Designing an antibody Fv against a Sel1 repeat protein

The target is a Sel1 repeat family protein from Saccharospirillaceae: MTAVMFAVLNWVFHRRWLTRYRWVHDRLMRGFRRLADRGDANAQELYGFLLLHKGTDSGARATGANYLAKVAGVSRPKAAWQMYQLYRDGLTPGFAASDEKAEHYLQLAARGGHPLAEQAMAEQVSQG

The starting Fv, numbered sequentially along each chain: VH: QITLKESGPTLVKPTQTLTLTCTFSGFSFSSSGISASWIRQPPGKALEWLASIDASDGKSYNPSLKSRLTVTKDTSKNQVVLTMTNMDPVDTATYYCARAAIGVFQYWGQGTLVTVSS VL: DIQMTQSPSSLSTSVGDRVTITCRASQDIGDDLAWYQQKPGKAPKLLIYDASTLLSGVASRFSGSGSGTDFTFTISSLQPEDVATYFCQQYDSKPYTFGQGTKLEIK

Backbone model:
Amino acid sequence: MTAVMFAVLNWVFHRRWLTRYRWVHDRLMRGFRRLADRGDANAQELYGFLLLHKGTDSGARATGANYLAKVAGVSRPKAAWQMYQLYRDGLTPGFAASDEKAEHYLQLAARGGHPLAEQAMAEQVSQG
Amino acid sequence: QITLKESGPTLVKPTQTLTLTCTFSGFSFSSSGISASWIRQPPGKALEWLASIDASDGKSYNPSLKSRLTVTKDTSKNQVVLTMTNMDPVDTATYYCARAAIGVFQYWGQGTLVTVSS
Amino acid sequence: DIQMTQSPSSLSTSVGDRVTITCRASQDIGDDLAWYQQKPGKAPKLLIYDASTLLSGVASRFSGSGSGTDFTFTISSLQPEDVATYFCQQYDSKPYTFGQGTKLEIK
């Protein structure tokens, strides 16, 4: 059920001739949020990244980070890489800098094959 | 370090079936979200993605060639195998295997040129 | 299928010049675009992914920009070792598709 709803919203999202209209964009964002709140992992990842990238205030970015935290792992290495950066930098409310959490997500991202994570892990070994 | 190497025939006659083997090292399908892909490049032309196989044995194929392609893996031998049926001279290309994550191909084999000719 | 169109198909310019290559997708692909360098007889080398993210070890003169349908690859100051063919690739959806390539030469 939710997978079909996500696919439809995602199809519309990738059509610029539809999304240039503000009312279409606004309905898409409500739809993604609704799916994300229901636990749809694809919606949590997509909407989480949208809030982090396009969010104009710290509350929106923190909400995005919370969605990404729910799905970050080996199967979603882009989300894991983002969580690594958040805990490395400590610039997002609710995600204070933490070497321990940053290392955890770096390892997940690298195990998922994320190019920068794999290189970062390799550099750690070569400099040790 | 991650390496991949293609092996198989370099000359195939029209209508024959091509079987290529990719032997890899430095990563495992059973322990990560890594996939292997086959990509070909006709001389002087664009790369064309053919097929991918992931750790969960999920397979995907280029729809334009799907009826002719089969991809399998043997994790005990660190191998991925591509089979392509009914070869034609237009299928002459360098065939690469590549390891992908997030849809990008960071690690490539050297490639093997397969010529389809009478 | 998502069509990827590169421009120009070939380019001849001088060492030190700024090189700009464009790639256009037939539909919105977000940031899911990669750039590859390929030298004759060699496999492609990944330089940039997610439109603008350079891999470690890739020279800083290489850059990428864009989102949606229009993407740009730039070499800020061409070096002799940059002579190659450059390809874009989308990975928003399967089948993954590549641009036809831009052959870059030195005058």

All structures and binding outcomes here come from a predictive model, not from measurement.

We begin with heavy R99N+I102L+V104Y and light S56R, which reduce predicted binding. In the parent, heavy R99 forms a salt bridge with target E118, heavy I102 lies against target K78 and P115, heavy V104 grazes that proline, and light S56 hydrogen bonds to target Q119. The variant cannot be placed reliably, so the lost charge pair is only a suspect.

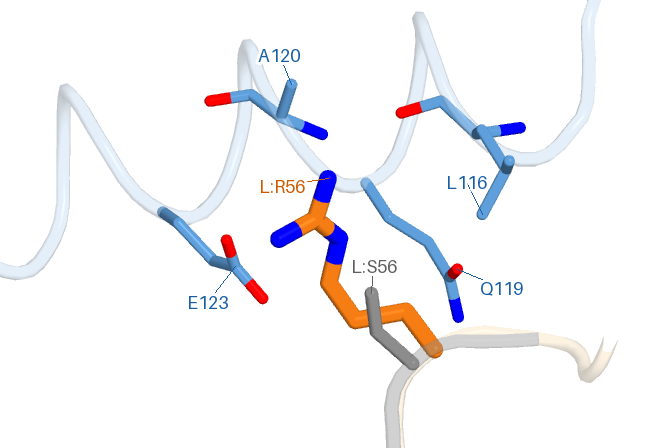
Light S56R laid onto the parent's pose near target Q119, with the old side chain gray, the new one orange and target residues blue. Here and below, any dashes link polar atoms that lie close in one sampled model; the text follows the consensus of the predictions, so the two can differ.

Heavy G33N with light S56T comes out ahead in the prediction and becomes the parent. Where glycine only skimmed the surface, heavy N33 hydrogen bonds to the backbone of target V74 and S75 and rests on P77. Heavy S31 also gains a bond to the target V74 backbone, while light L55 leaves target P115. Light T56 keeps the serine's bonds to target Q119, so the new amide looks the likelier contributor, though it is not tested alone.

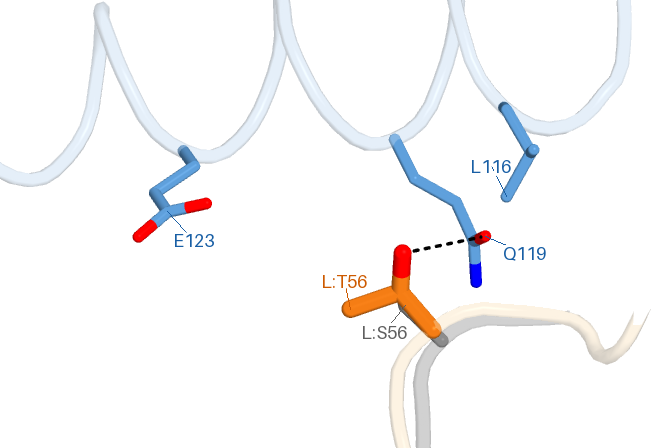
Light S56T beside target L116, Q119 and E123.

Heavy R99G with light T53S is much less likely to bind, by the model, and has no dependable pose. Light T53 only brushed target L116. Glycine at heavy 99 removes the charge that paired with target E118 and may loosen CDR-H3, which seems the greater cost.

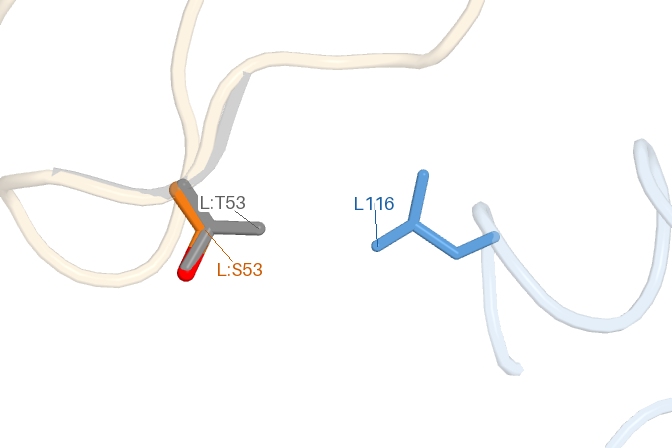
Light T53S overlaid on the parent's pose next to target L116.

Next, heavy S30G+Y107G with light L54Y+L55F falls far behind in the prediction. Heavy S30 had bonded to the backbone of target R111 and light L55 sat against target Q119, while the other two made glancing contact. Glycines could slacken the heavy loops and aromatic rings could crowd CDR-L2, but no trustworthy pose is available to check either idea.

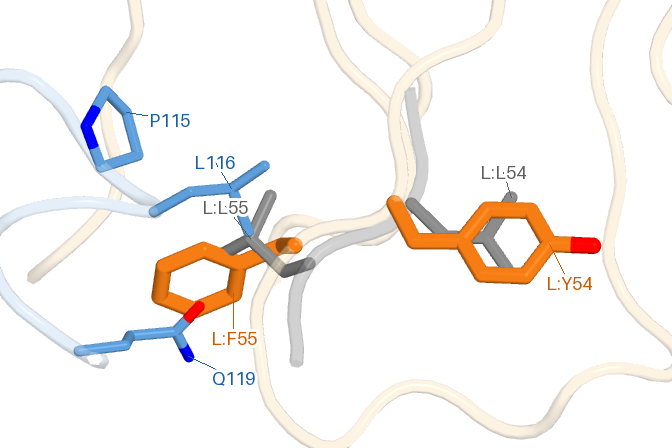
Light L54Y+L55F on the parent's pose, with target P115, L116 and Q119.

With heavy S31R+A101L and light T53D+Y91I, predicted binding is sharply reduced. In the parent, heavy S31 bonds to the target V74 backbone and heavy A101 fits against target G113; both light residues are marginal. Larger side chains may not fit so near the target's main chain, but the variant's placement is too uncertain to say.

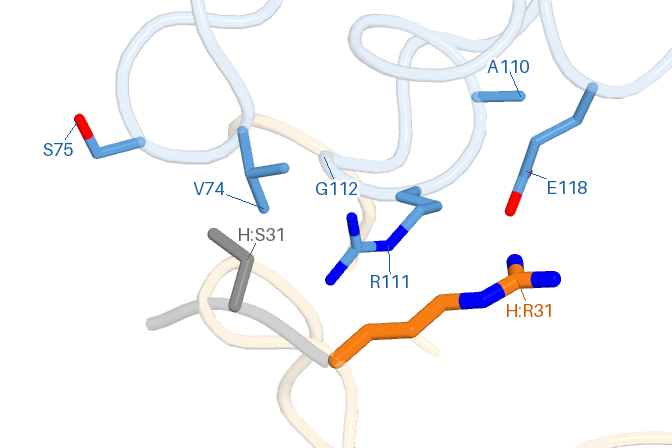
Heavy S31R superimposed on the parent's pose near target V74, R111 and G112.

Heavy N33F with light T56S is predicted to bind far worse, and the model settles on no clear complex. Serine at light 56 already served target Q119 in the starting design, so suspicion falls on the phenylalanine. Its ring is bulky and cannot supply the asparagine's hydrogen bonds to the backbone of target V74 and S75.

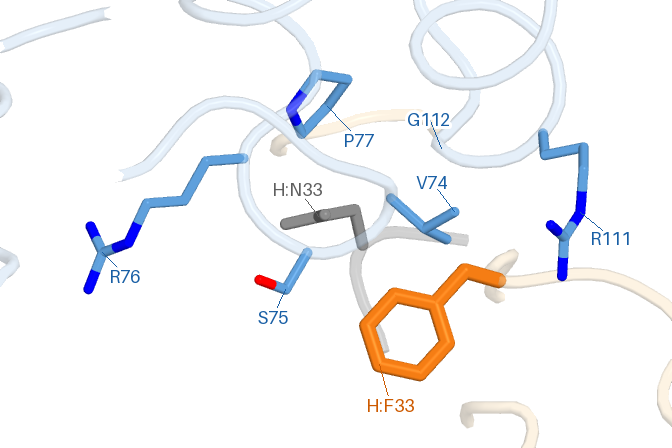
Heavy N33F laid onto the parent's pose by target V74, S75 and P77.

Heavy S31T+I34V comes out behind in the prediction. Heavy T31 loses the serine's bond to target V74, and the shorter heavy V34 only grazes target G112 and G113, where isoleucine fitted closely. Heavy N33 also slips off target P77, although light L55 regains target P115. Even conservative mutations seem able to disturb how CDR-H1 sits.

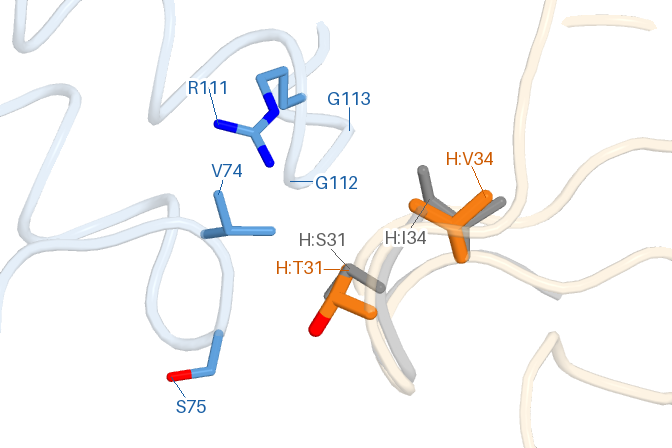
Heavy S31T+I34V facing target V74, R111, G112 and G113.

Combining heavy R99L with light Y49I+L55D+T56S greatly reduces predicted binding and leaves no credible pose. Leucine cannot pair with target E118, light 49 gives up the ring that covered target P115 and L116, and light 55 puts a charge where a hydrophobic side chain met target Q119. Their shares in the loss cannot be separated.

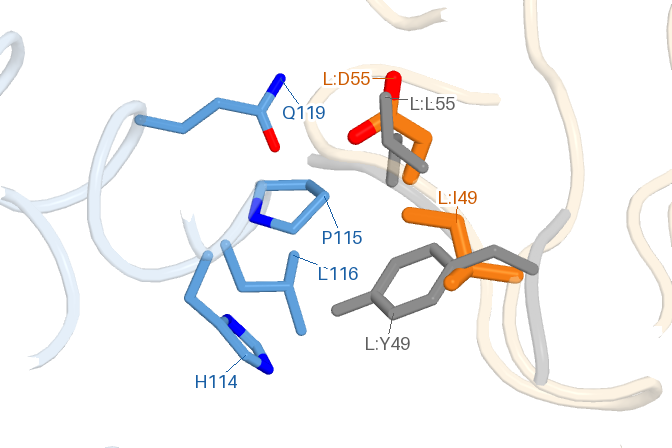
Light Y49I+L55D set on the parent's pose beside target P115, L116 and Q119.

Heavy A101G with light Y49I improves predicted binding, and both are carried forward. Each position actually touches less: heavy G101 only skims target G113 and P115, and light I49, a framework residue, keeps target L116 but releases P115. The gains are nearby, as heavy I102 reaches target P77 and H114 and heavy V104 settles onto target P115. Trimming bulk may let CDR-H3 seat more closely.

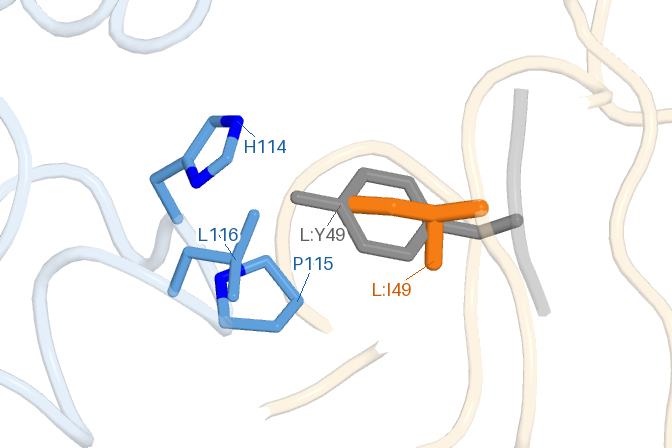
Light Y49I alongside target H114, P115 and L116.

Predicted binding is essentially unchanged by heavy S31I+D54N, so the parent stays. Heavy 54, in CDR-H2, has no lasting contact either way. Heavy I31 gives up the serine's bond to target V74 and its contact with target G112, which suggests these are dispensable in this parent.

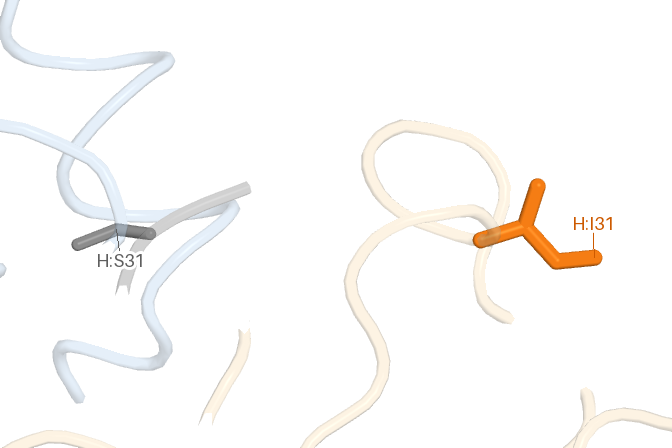
Heavy S31I, with the parent laid onto the new pose and no target residue near enough to draw.

Heavy R99G+G101A leaves the Fv far less likely to bind, by the model. Alanine again meets target G113, but the salt bridge to target E118 disappears and the pose shifts. Contacts gained by heavy N33 with target V74 and G112 do not compensate. Earlier parents tolerated the alanine, so losing the arginine is probably the main cause.

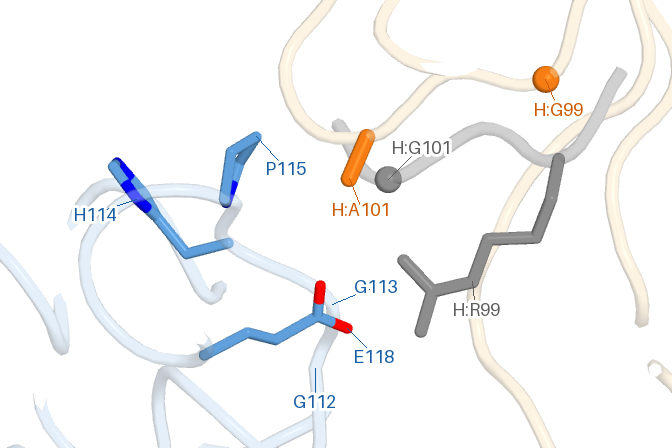
Heavy R99G+G101A near target G113, P115 and E118.

Heavy S32Y+S35E+A55R+I102M is predicted to bind better and becomes the parent. Heavy Y32 lies on target A110 and R111, which serine did not reach, and heavy N33 now bonds to the backbone of target V74 and R111 and touches G112. Heavy M102 keeps target P77, K78 and H114 but not P115. Heavy E35 makes no lasting contact, and heavy R55 just brushes target V74. Light I49 loses target L116, and light D92 its bond to target H14. A closer CDR-H1 fit plausibly outweighs those losses, though no single mutation can be credited.

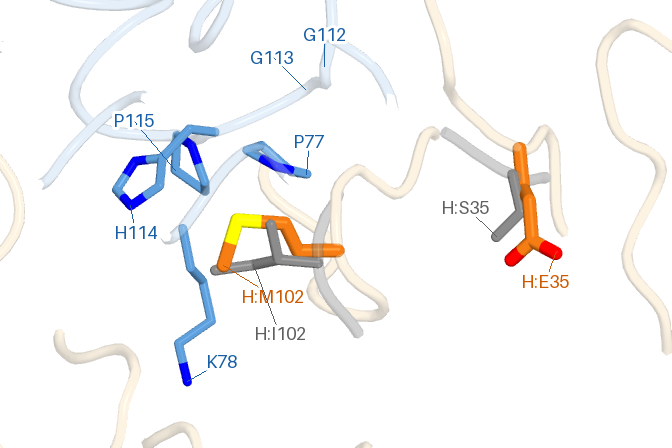
Heavy S35E+I102M with target P77, K78, H114 and P115.

Predicted binding drops with heavy S31W+R99N. Tryptophan improves on serine's faint contact with target R111, lying against it and adding a backbone hydrogen bond. Heavy N99, short and neutral, no longer reaches target E118, and the added contact apparently cannot replace that salt bridge.

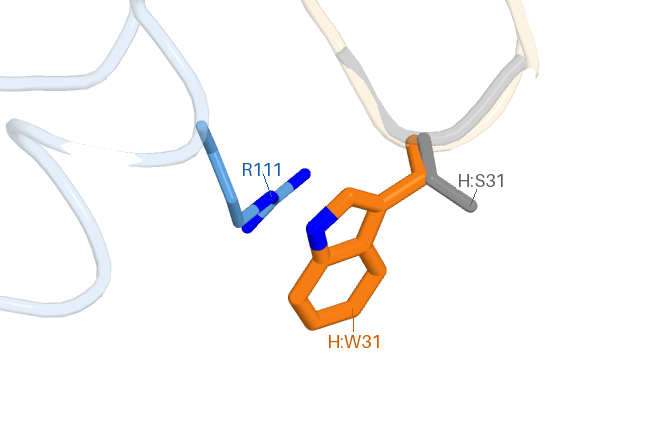
Heavy S31W next to target R111.

Heavy Q106L with light L54M comes out about level in the prediction and is not kept. Leucine rests on target P115 as glutamine did, and light 54 remains at the fringe of target L116. Heavy M102 gains target G113, while heavy N33 loses its bond to target V74 and light D32 its salt bridge to target K78. The contacts do not make clear why this costs so little.

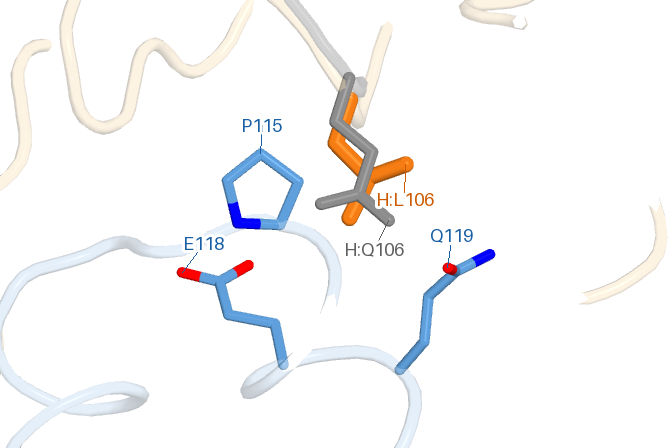
Heavy Q106L among target P115, E118 and Q119.

Heavy R99L+V104T with light I49V+D50Y is predicted to bind much worse. Heavy L99 abandons target E118, and heavy T104 and light L55 draw back from target P115. Light Y50 trades a salt bridge to target K78 for packing there and a hydrogen bond to target H114, while light V49 adds target L116. The new contacts seem a poor exchange for the charge pairs and the grip on the proline.

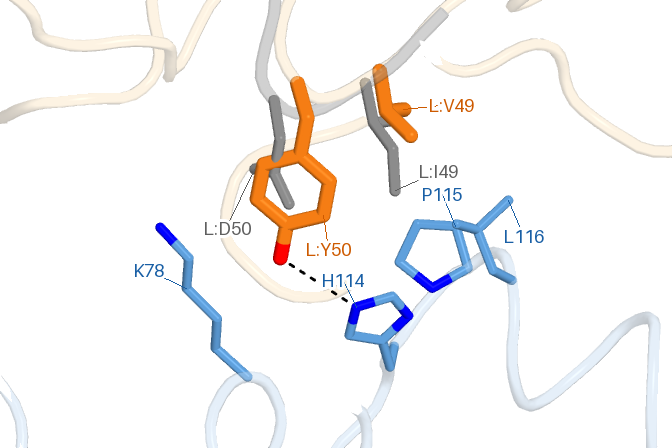
Light I49V+D50Y by target K78, H114, P115 and L116.

The best design therefore carries heavy S32Y+G33N+S35E+A55R+A101G+I102M and light Y49I+S56T, and is predicted to bind far better than the start: VH: QITLKESGPTLVKPTQTLTLTCTFSGFSFSSYNIEASWIRQPPGKALEWLASIDRSDGKSYNPSLKSRLTVTKDTSKNQVVLTMTNMDPVDTATYYCARAGMGVFQYWGQGTLVTVSS VL: DIQMTQSPSSLSTSVGDRVTITCRASQDIGDDLAWYQQKPGKAPKLLIIDASTLLTGVASRFSGSGSGTDFTFTISSLQPEDVATYFCQQYDSKPYTFGQGTKLEIK

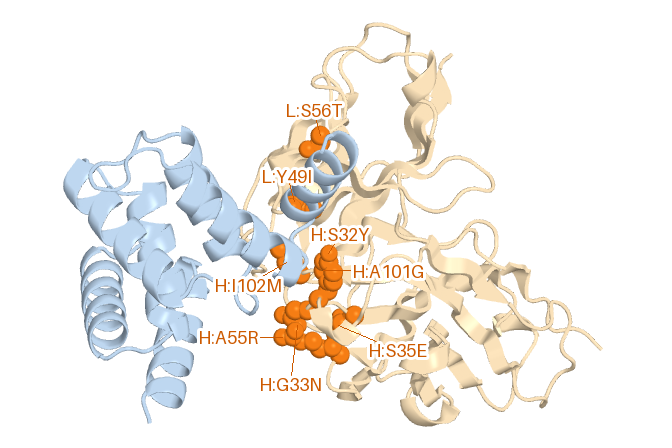
The final complex, with the target pale blue, the binder pale orange and side chains that differ from the start as orange spheres.

For this target, the predictions favor complementary charges around a nonpolar center. Heavy R99 pairs with target E118, and every step replacing it falls behind, though always alongside other mutations. Light D31, D32 and D50 answer target K78. Target P115 is enclosed by mostly aliphatic side chains, heavy V104 and Q106 with light L46, I49 and L55, while hydrophobic heavy M102 covers target P77, K78 and H114.

At the edges, the model favors an aromatic ring at heavy 32, an asparagine at heavy 33 to bond with the target's backbone, and a small hydroxyl side chain at light 56 for target Q119. It prefers glycine at heavy 101 together with isoleucine at light 49. It argues against trading the charge pairs for extra packing and, more tentatively, against bulk at heavy 33 or 101 and a ring or charge at light 55.